Mutating a nanobody against an ASCH domain-containing protein

Target, an ASCH domain-containing protein from Paenibacillus: MKIGDKVYLKAVGNMARGRKELLIKESEITKIGRKYFEVGGGSKPIKFFIENLKQENGGYAANWELYNSKQEIFDEEEFKQLLRDIRSKFNTYGVVNLTLEQLKRISEIINE

Starting nanobody, numbered sequentially along its chain: EVQLVESGGGLVQAGGSLRLSCVASGIIFGINRAAWYRQPPGNERDWVATIFHGLTFYADSVKGRFTVSRDNAKNTLYLQMNSLEPEDTATYYCWDIRRDIWGQGTLVTVSS

The predicted pose of the binder on its target:
């Protein structure tokens, strides 16, 4: 990857607070320095430390989290949702909401 | 719970090569934001390299000799170390930046 490469910013922290949907901004890498790189151009580029990939935000909490693609963001959200749904099938005070056939299928997939 | 395990360290003569591995177990989503650090005997932990998906960064002292790569199918981060020098002697740690989890480290000793 190099300067000009496309990247995606997901709003986090205060930037995300109060929003009903994910806020995603498409941008690009505009500068690669010794300690950090910059995303976006103009008067307000967003800086990320190279060593830890956290946004350099003047000492404040980060507003943006960096991703390689929109699909990566969507996959992460889907993973979280599926995990919640699957856990709910096992979490009813010792009652498993699954049939034997479903359990056999799950066991096969997990043990591939 | 997520754990990182480094391996591949050992004793090697100057000019030699080693490939370190960092395997994530229990990880929910692949290793996409990670770094290698090293701690020489009696010294502080130093940054070696960072990977953000396909974007890689290296400390000046290892640039051109070390290469970081990733195999998402195996949740494994690699550090290929070539042209090793005695000054590269250290315990090498991988760091999953997103989850803020460190491995236990693997010792590399480069003899003159």
């Amino acid at each position: 990857m190099k300067i000009g490469d496309k990247v995606y910013l997901k709003a986090v922290g205060n930037m995300a607070r109060g929003r009903k949907e994910l806020l995603i901004k498409e941008s690009e890498i505009t500068k690669i320095g010794r300690k950090y790189f910059e995303v976006g151009g103009g008067s307000k580029p967003i800086k990320f430390f190279i060593e830890n990939l956290k946004q350099e935000n003047g000492g404040y909490a980060a507003n943006w989290e960096l991703y390689n693609s929109k699909q990566e963001i969507f996959d992460e959200e889907e993973f979280k949702q599926l995990l919640r749904d699957i856990r709910s099938k096992f979490n009813t005070y010792g009652v498993v909401n699954l049939t034997l056939e479903q359990l056999k299928r799950i066991s096969e997939i997990i043990n591939e | 719970e997520v754990q990182l395990v480094e391996s591949g360290g050992g004793l090697v003569q100057a000019g030699g090569s080693l490939r370190l591995s960092c395997v994530a177990s229990g990880i929910i989503f692949g290793i996409n934001r990670a770094a290698w650090y090293r701690q020489p005997p009696g010294n502080e932990r130093d940054w070696v390299a960072t990977i953000f998906h396909g974007l890689t960064f290296y400390a000046d002292s290892v640039k051109g000799r070390f290469t970081v790569s990733r195999d998402n199918a195996k949740n494994t981060l690699y550090l290929q170390m070539n042209s090793l020098e005695p000054e590269d002697t250290a315990t090498y740690y991988c760091w999953d930046i997103r989850r803020d989890i460190w491995g236990q480290g693997t010792l590399v000793t480069v003899s003159s």

All structures and outcomes here are computed predictions, judged at the interface, rather than measurements.

1. Q: What happens when the nanobody's Leu55, in CDR2, is changed to Trp?

A: Predicted binding is improved, and this design becomes the incumbent. Leucine reaches only the target's Met1, while tryptophan also covers Asp5, Val7 and Ile29, so its broad ring probably buries more surface. Elsewhere, framework Tyr37 gains a hydrogen bond to target Glu51.

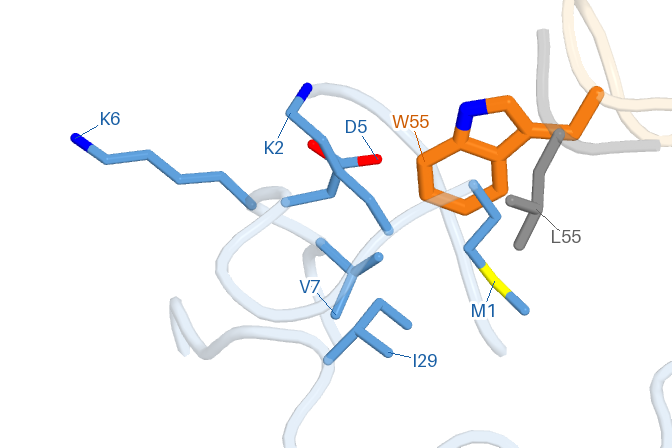
Leu55 to Trp near target Met1, Asp5, Val7 and Ile29, with the old side chain gray, the new one orange and target residues blue. These views use one predicted model apiece and draw its polar contacts as dashes; only those that persist from model to model count as bonds in the text.

2. Q: How does the incumbent fare with Gly30 to Asn in CDR1 and Trp55 to Ile?

A: The variant scores far below it. Position 30 has no lasting contact either way, and isoleucine retains only target Met1. Losing the ring is the likelier cause, though neither mutation is isolated.

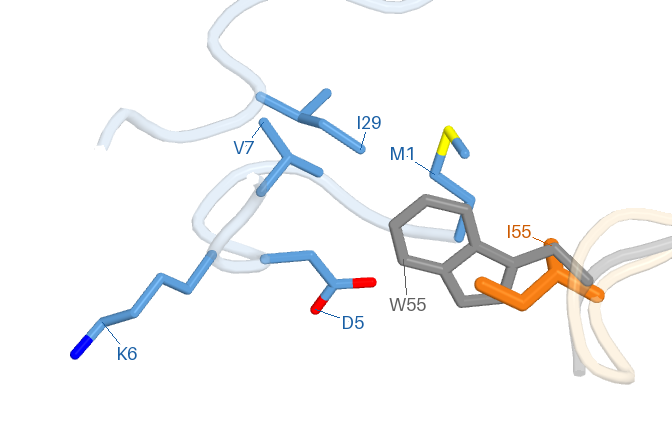
Trp55 to Ile, with target Met1, Asp5, Val7 and Ile29.

3. Q: What follows from Arg33 to Val in CDR1 with Arg98 to Leu in CDR3?

A: Predicted binding is sharply reduced. Valine touches target Leu53 but gives up arginine's salt bridge to Glu72 and hydrogen bond to the Leu66 backbone. Leucine only grazes target Glu65, where Arg98 paired with both Glu65 and Glu76. This acidic surface seems to need positive partners.

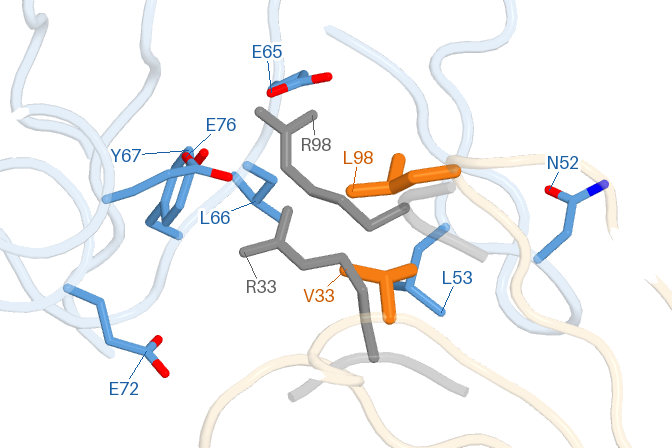
Arg33 to Val and Arg98 to Leu, with target Leu53, Glu65, Leu66, Glu72 and Glu76.

4. Q: What is the effect of Phe29 to Leu in CDR1 with Ile97 to Arg in CDR3?

A: The pair scores above the incumbent and is carried forward. Leu29 stays against Glu76 and Phe79 on the target's helix but leaves Asp75. Arg97 trades isoleucine's contacts with target Asn52 and Leu53 for a hydrogen bond to the Asn52 backbone and contact with Lys54. This round cannot say which mutation helps.

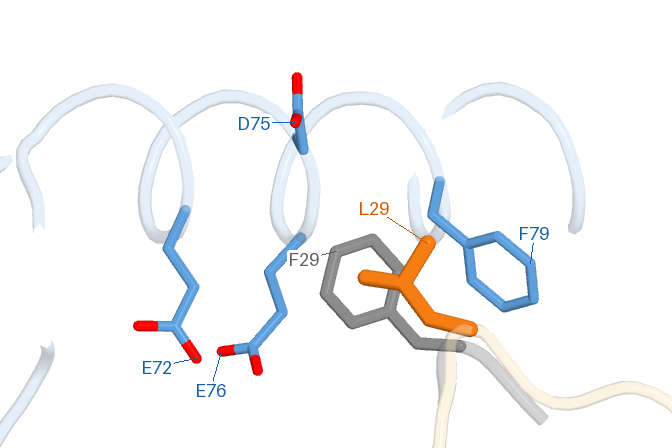
Phe29 to Leu, with target Asp75, Glu76 and Phe79.

5. Q: How does Thr50 to Trp, in CDR2, compare?

A: It is predicted to be very harmful. Tryptophan keeps threonine's contacts with target Glu51 and Leu53, adds Met1, and moves the backbone hydrogen bond from Glu51 to Ile50. However, the nanobody's Tyr37 loses its bond to Glu51 and Arg33 leaves Leu53, suggesting that the bulk disturbs its neighbours.

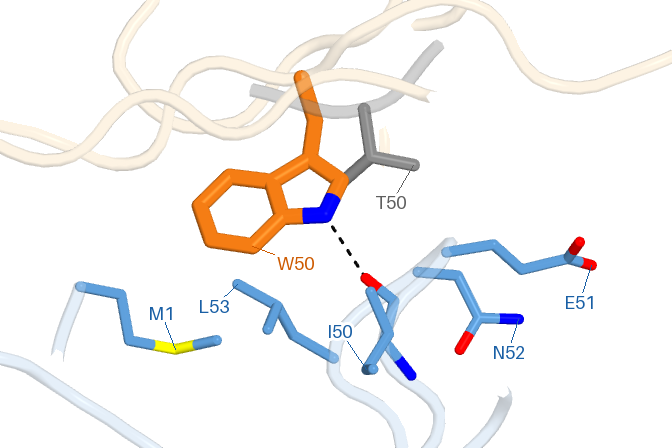
Thr50 to Trp, with target Met1, Ile50, Glu51 and Leu53.

6. Q: What comes of Leu29 to Phe with Asp100 to Asn in CDR3?

A: Predicted binding is reduced. Phenylalanine regains target Asp75, but neutral asparagine loses the salt bridge from Asp100 to target Lys54. Either the lost charge pair or the larger residue at 29 could be responsible.

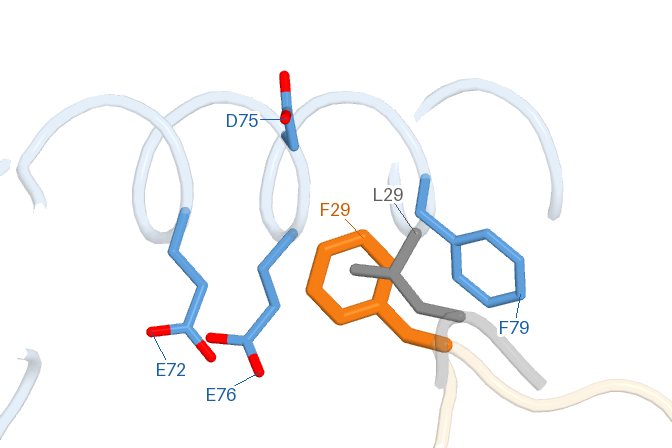
Leu29 to Phe, with target Asp75, Glu76 and Phe79.

7. Q: What do Arg33 to Asp and Thr50 to Lys do together?

A: They score far below the incumbent, and no reliable complex is predicted. Arg33 had paired with target Glu65, Glu72 and Glu76, which would be expected to repel aspartate. Lysine may also be too long for threonine's place beside target Glu51.

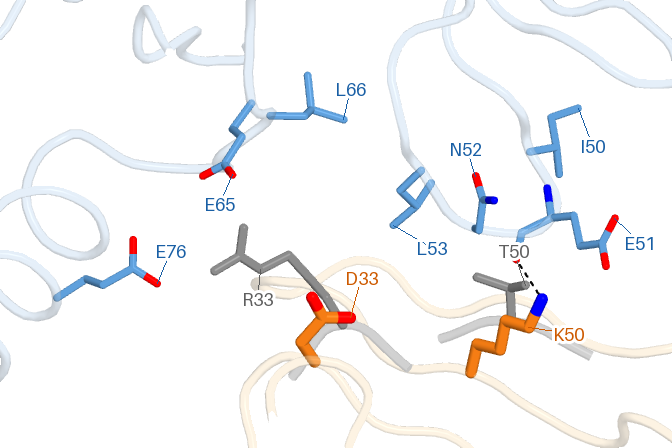
Arg33 to Asp and Thr50 to Lys, with target Glu51, Leu53, Glu65 and Glu76.

8. Q: What about Trp95 to Gln, in CDR3?

A: This mutation alone greatly reduces predicted binding. Tryptophan lies against target Asn52 and Lys54, whereas glutamine holds no stable contact, and the nanobody's Arg33 loses its salt bridges to Glu65 and Glu76. The ring plausibly both covers the target loop and steadies the surrounding interface.

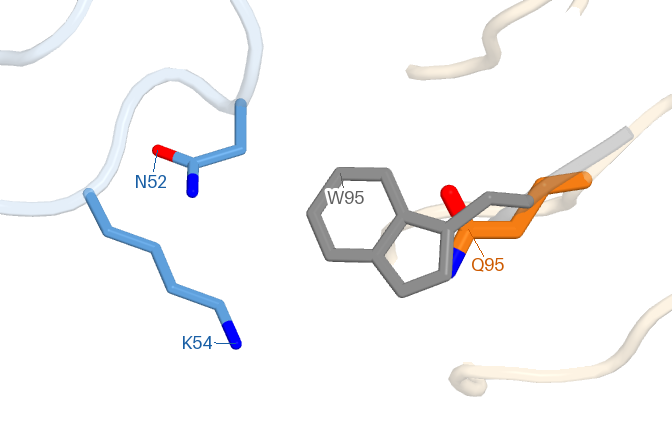
Trp95 to Gln, with target Asn52 and Lys54.

9. Q: Where do Ile27 to Leu in CDR1 and Thr50 to Asn leave the design?

A: It scores below the incumbent. Leu27 only brushes target Phe79 and Leu83, against which isoleucine rested. Asn50 hydrogen-bonds to the backbone of target Ile50 and Glu51 but loses threonine's packing against Glu51 and Leu53. Looser packing at either site may outweigh the added bond.

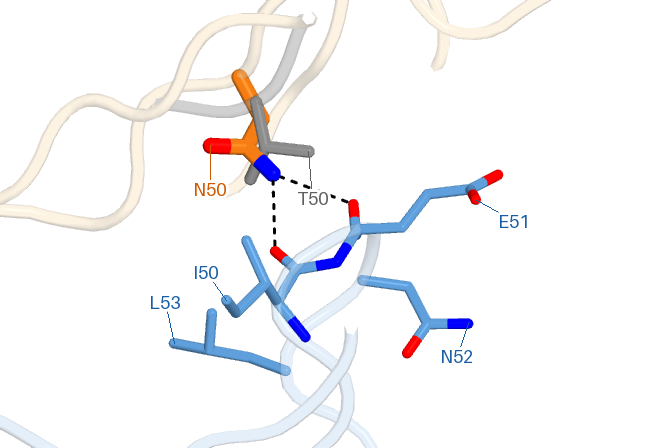
Thr50 to Asn, with target Ile50, Glu51 and Leu53.

10. Q: What results from Thr50 to Lys with Trp95 to Ser?

A: The combination is predicted to be very harmful, and the nanobody cannot be placed with confidence. Both original residues meet the target loop running from Glu51 to Lys54. Given round 8, removing Trp95 might suffice, so lysine's own effect remains unknown.

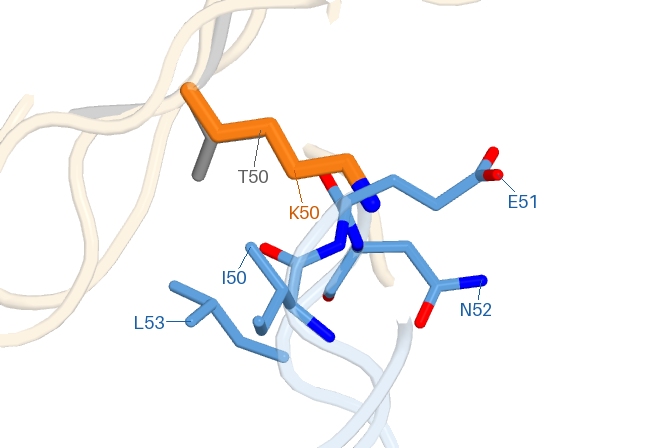
Thr50 to Lys, with the variant laid onto the earlier design's pose beside target Glu51 and Leu53.

11. Q: How does Ile28 to Leu, in CDR1, turn out?

A: Predicted binding is essentially unchanged, and the incumbent stays. Leucine meets target Phe79 more fully than isoleucine does, while the nanobody's Arg98 loses its salt bridge to Glu76. Either hydrophobic isomer appears acceptable here.

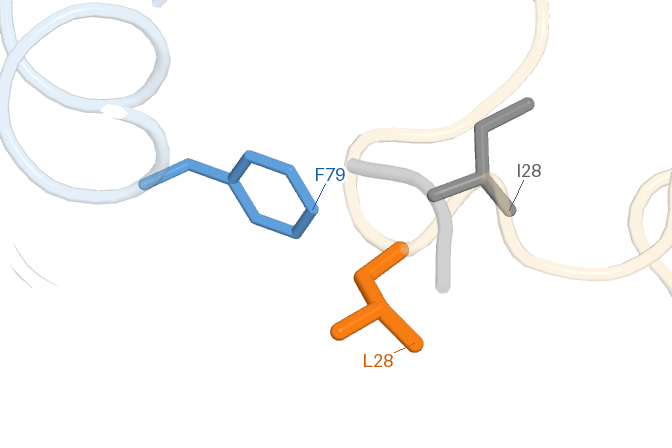
Ile28 to Leu beside target Phe79, with the old binder laid onto the new pose.

12. Q: What happens with Phe57 to Arg in CDR2 and Arg97 to Lys?

A: The variant scores below the incumbent. Arg57 keeps target Ile50 but loses Met1, and nearby Trp55 slips off Asp5 and Val7. Lys97 touches target Asn52 and Leu53 without arginine's backbone hydrogen bond. A charge may suit the surface at Met1 and Ile50 poorly, but the two effects are not separated.

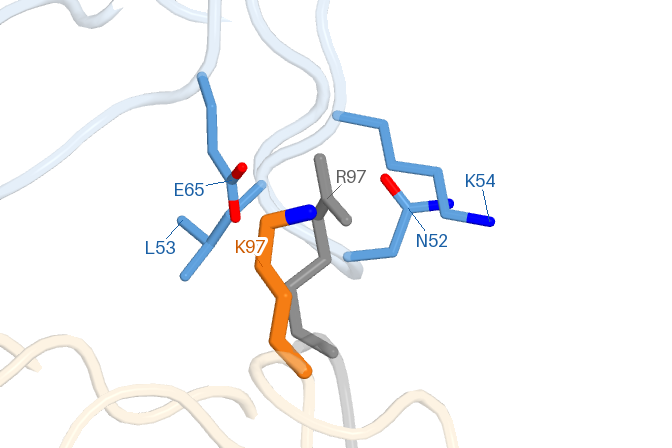
Arg97 to Lys, with target Asn52, Leu53 and Lys54.

13. Q: How do Arg33 to Phe and Thr50 to Tyr fare?

A: Predicted binding is greatly reduced, with no dependable placement on the target. Phenylalanine cannot reproduce Arg33's salt bridges or its hydrogen bond to the target's Leu66 backbone. Tyrosine may crowd position 50, as tryptophan seemed to.

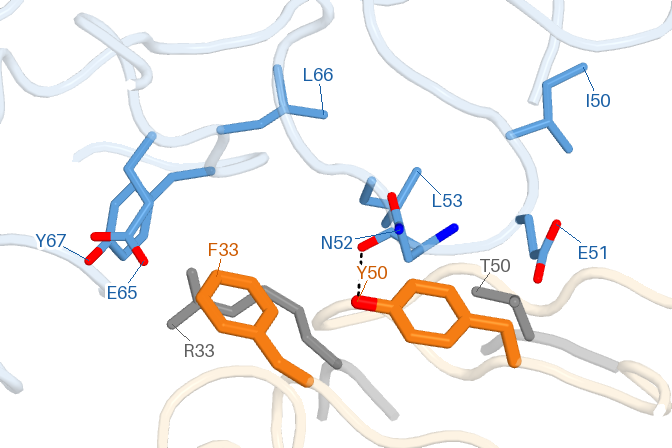
Arg33 to Phe and Thr50 to Tyr, with target Glu51, Leu53, Glu65 and Leu66.

14. Q: What does Arg97 to Ile do by itself?

A: It is predicted to be harmless, scoring about level with the incumbent, which is retained. Isoleucine returns to target Asn52 and Leu53 without the hydrogen bond, and the nanobody's Arg98 takes over the Glu65 salt bridge from Arg33. Since this undoes half of round 4 at no clear cost, Phe29 to Leu probably supplied that gain, although its contacts do not show why.

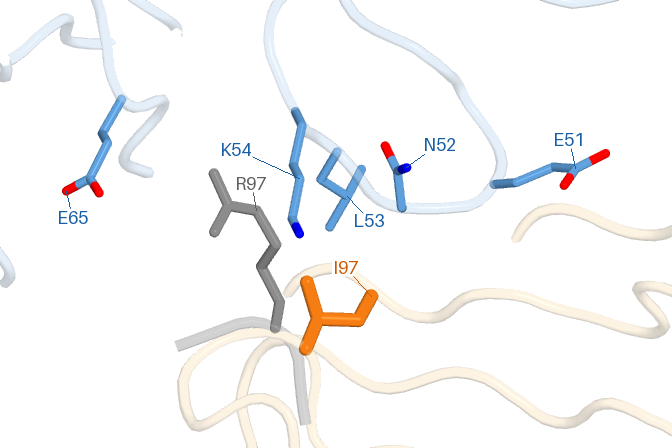
Arg97 to Ile, with target Asn52, Leu53, Lys54 and Glu65.

15. Q: And Trp55 to Met together with Arg97 to Ile?

A: Predicted binding is reduced. Ile97 makes the same contacts as in round 14, where it was harmless, which points to position 55. Methionine, like leucine and isoleucine there, reaches target Met1 but misses Asp5 and Val7.

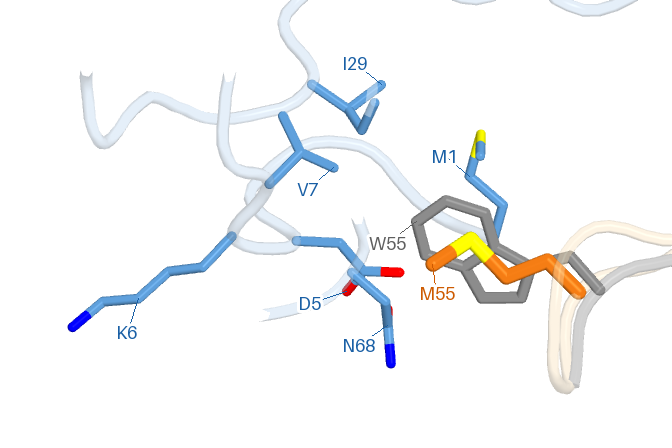
Trp55 to Met, with target Met1, Asp5 and Val7.

16. Q: What is the outcome of His53 to Tyr in CDR2 with Arg99 to Trp in CDR3?

A: The pair scores above the incumbent and replaces it. Tyr53 keeps histidine's contact with target Asn68 and hydrogen bond to Glu72, and extends to Tyr67 and Ser69. Trp99 settles against target Phe79, whereas arginine had no persistent partner. Both rings plausibly bury more surface, and neither can be credited alone.

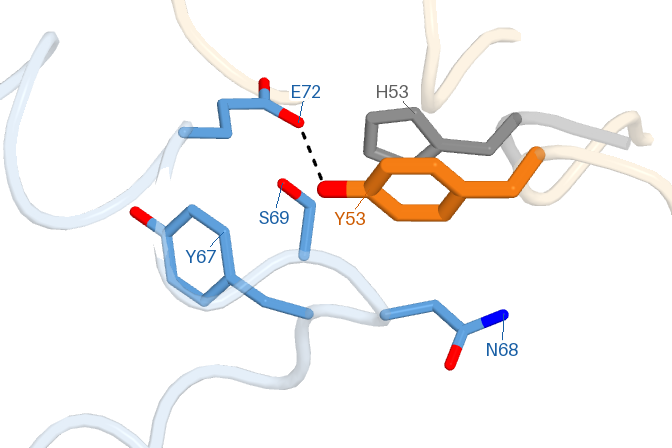
His53 to Tyr, with target Tyr67, Asn68, Ser69 and Glu72.

The best design overall comes from round 16 and scores far above the start, with a confidently predicted interface. It carries Phe29 to Leu, His53 to Tyr, Leu55 to Trp, Ile97 to Arg and Arg99 to Trp.

Final nanobody: EVQLVESGGGLVQAGGSLRLSCVASGIILGINRAAWYRQPPGNERDWVATIFYGWTFYADSVKGRFTVSRDNAKNTLYLQMNSLEPEDTATYYCWDRRWDIWGQGTLVTVSS

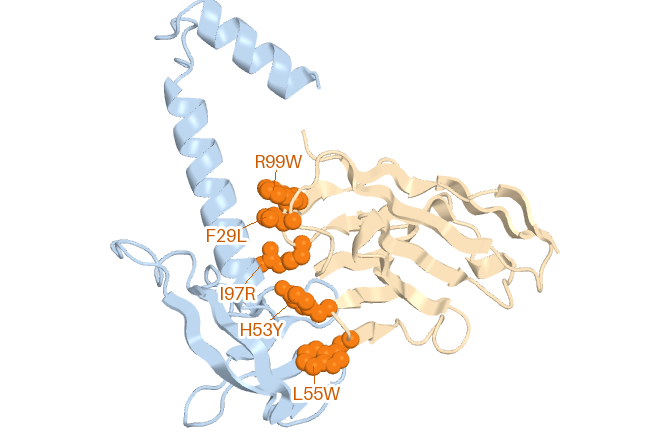
The whole final complex, with the target pale blue, the nanobody pale orange and side chains that differ from the start as orange spheres.

For this target, the predictions most clearly favor tryptophan at nanobody position 55, over target Met1, Asp5 and Val7, and at 95, against Asn52 and Lys54. They also favor compact Thr50 beside target Glu51 and Leu53. Evidence from paired mutations supports Arg33 and Arg98 facing the target's glutamates, Asp100 opposite Lys54, Phe57 by Met1 and Ile50, Tyr53 by Tyr67 and Glu72, and Leu29 and Trp99 along the helix. Nanobody position 28 accepts Ile or Leu, and 97 accepts Arg or Ile. The predictions argue against shrinking Trp55 or Trp95, putting bulk at 50, and removing or reversing the positive charge that faces the target's acidic patch.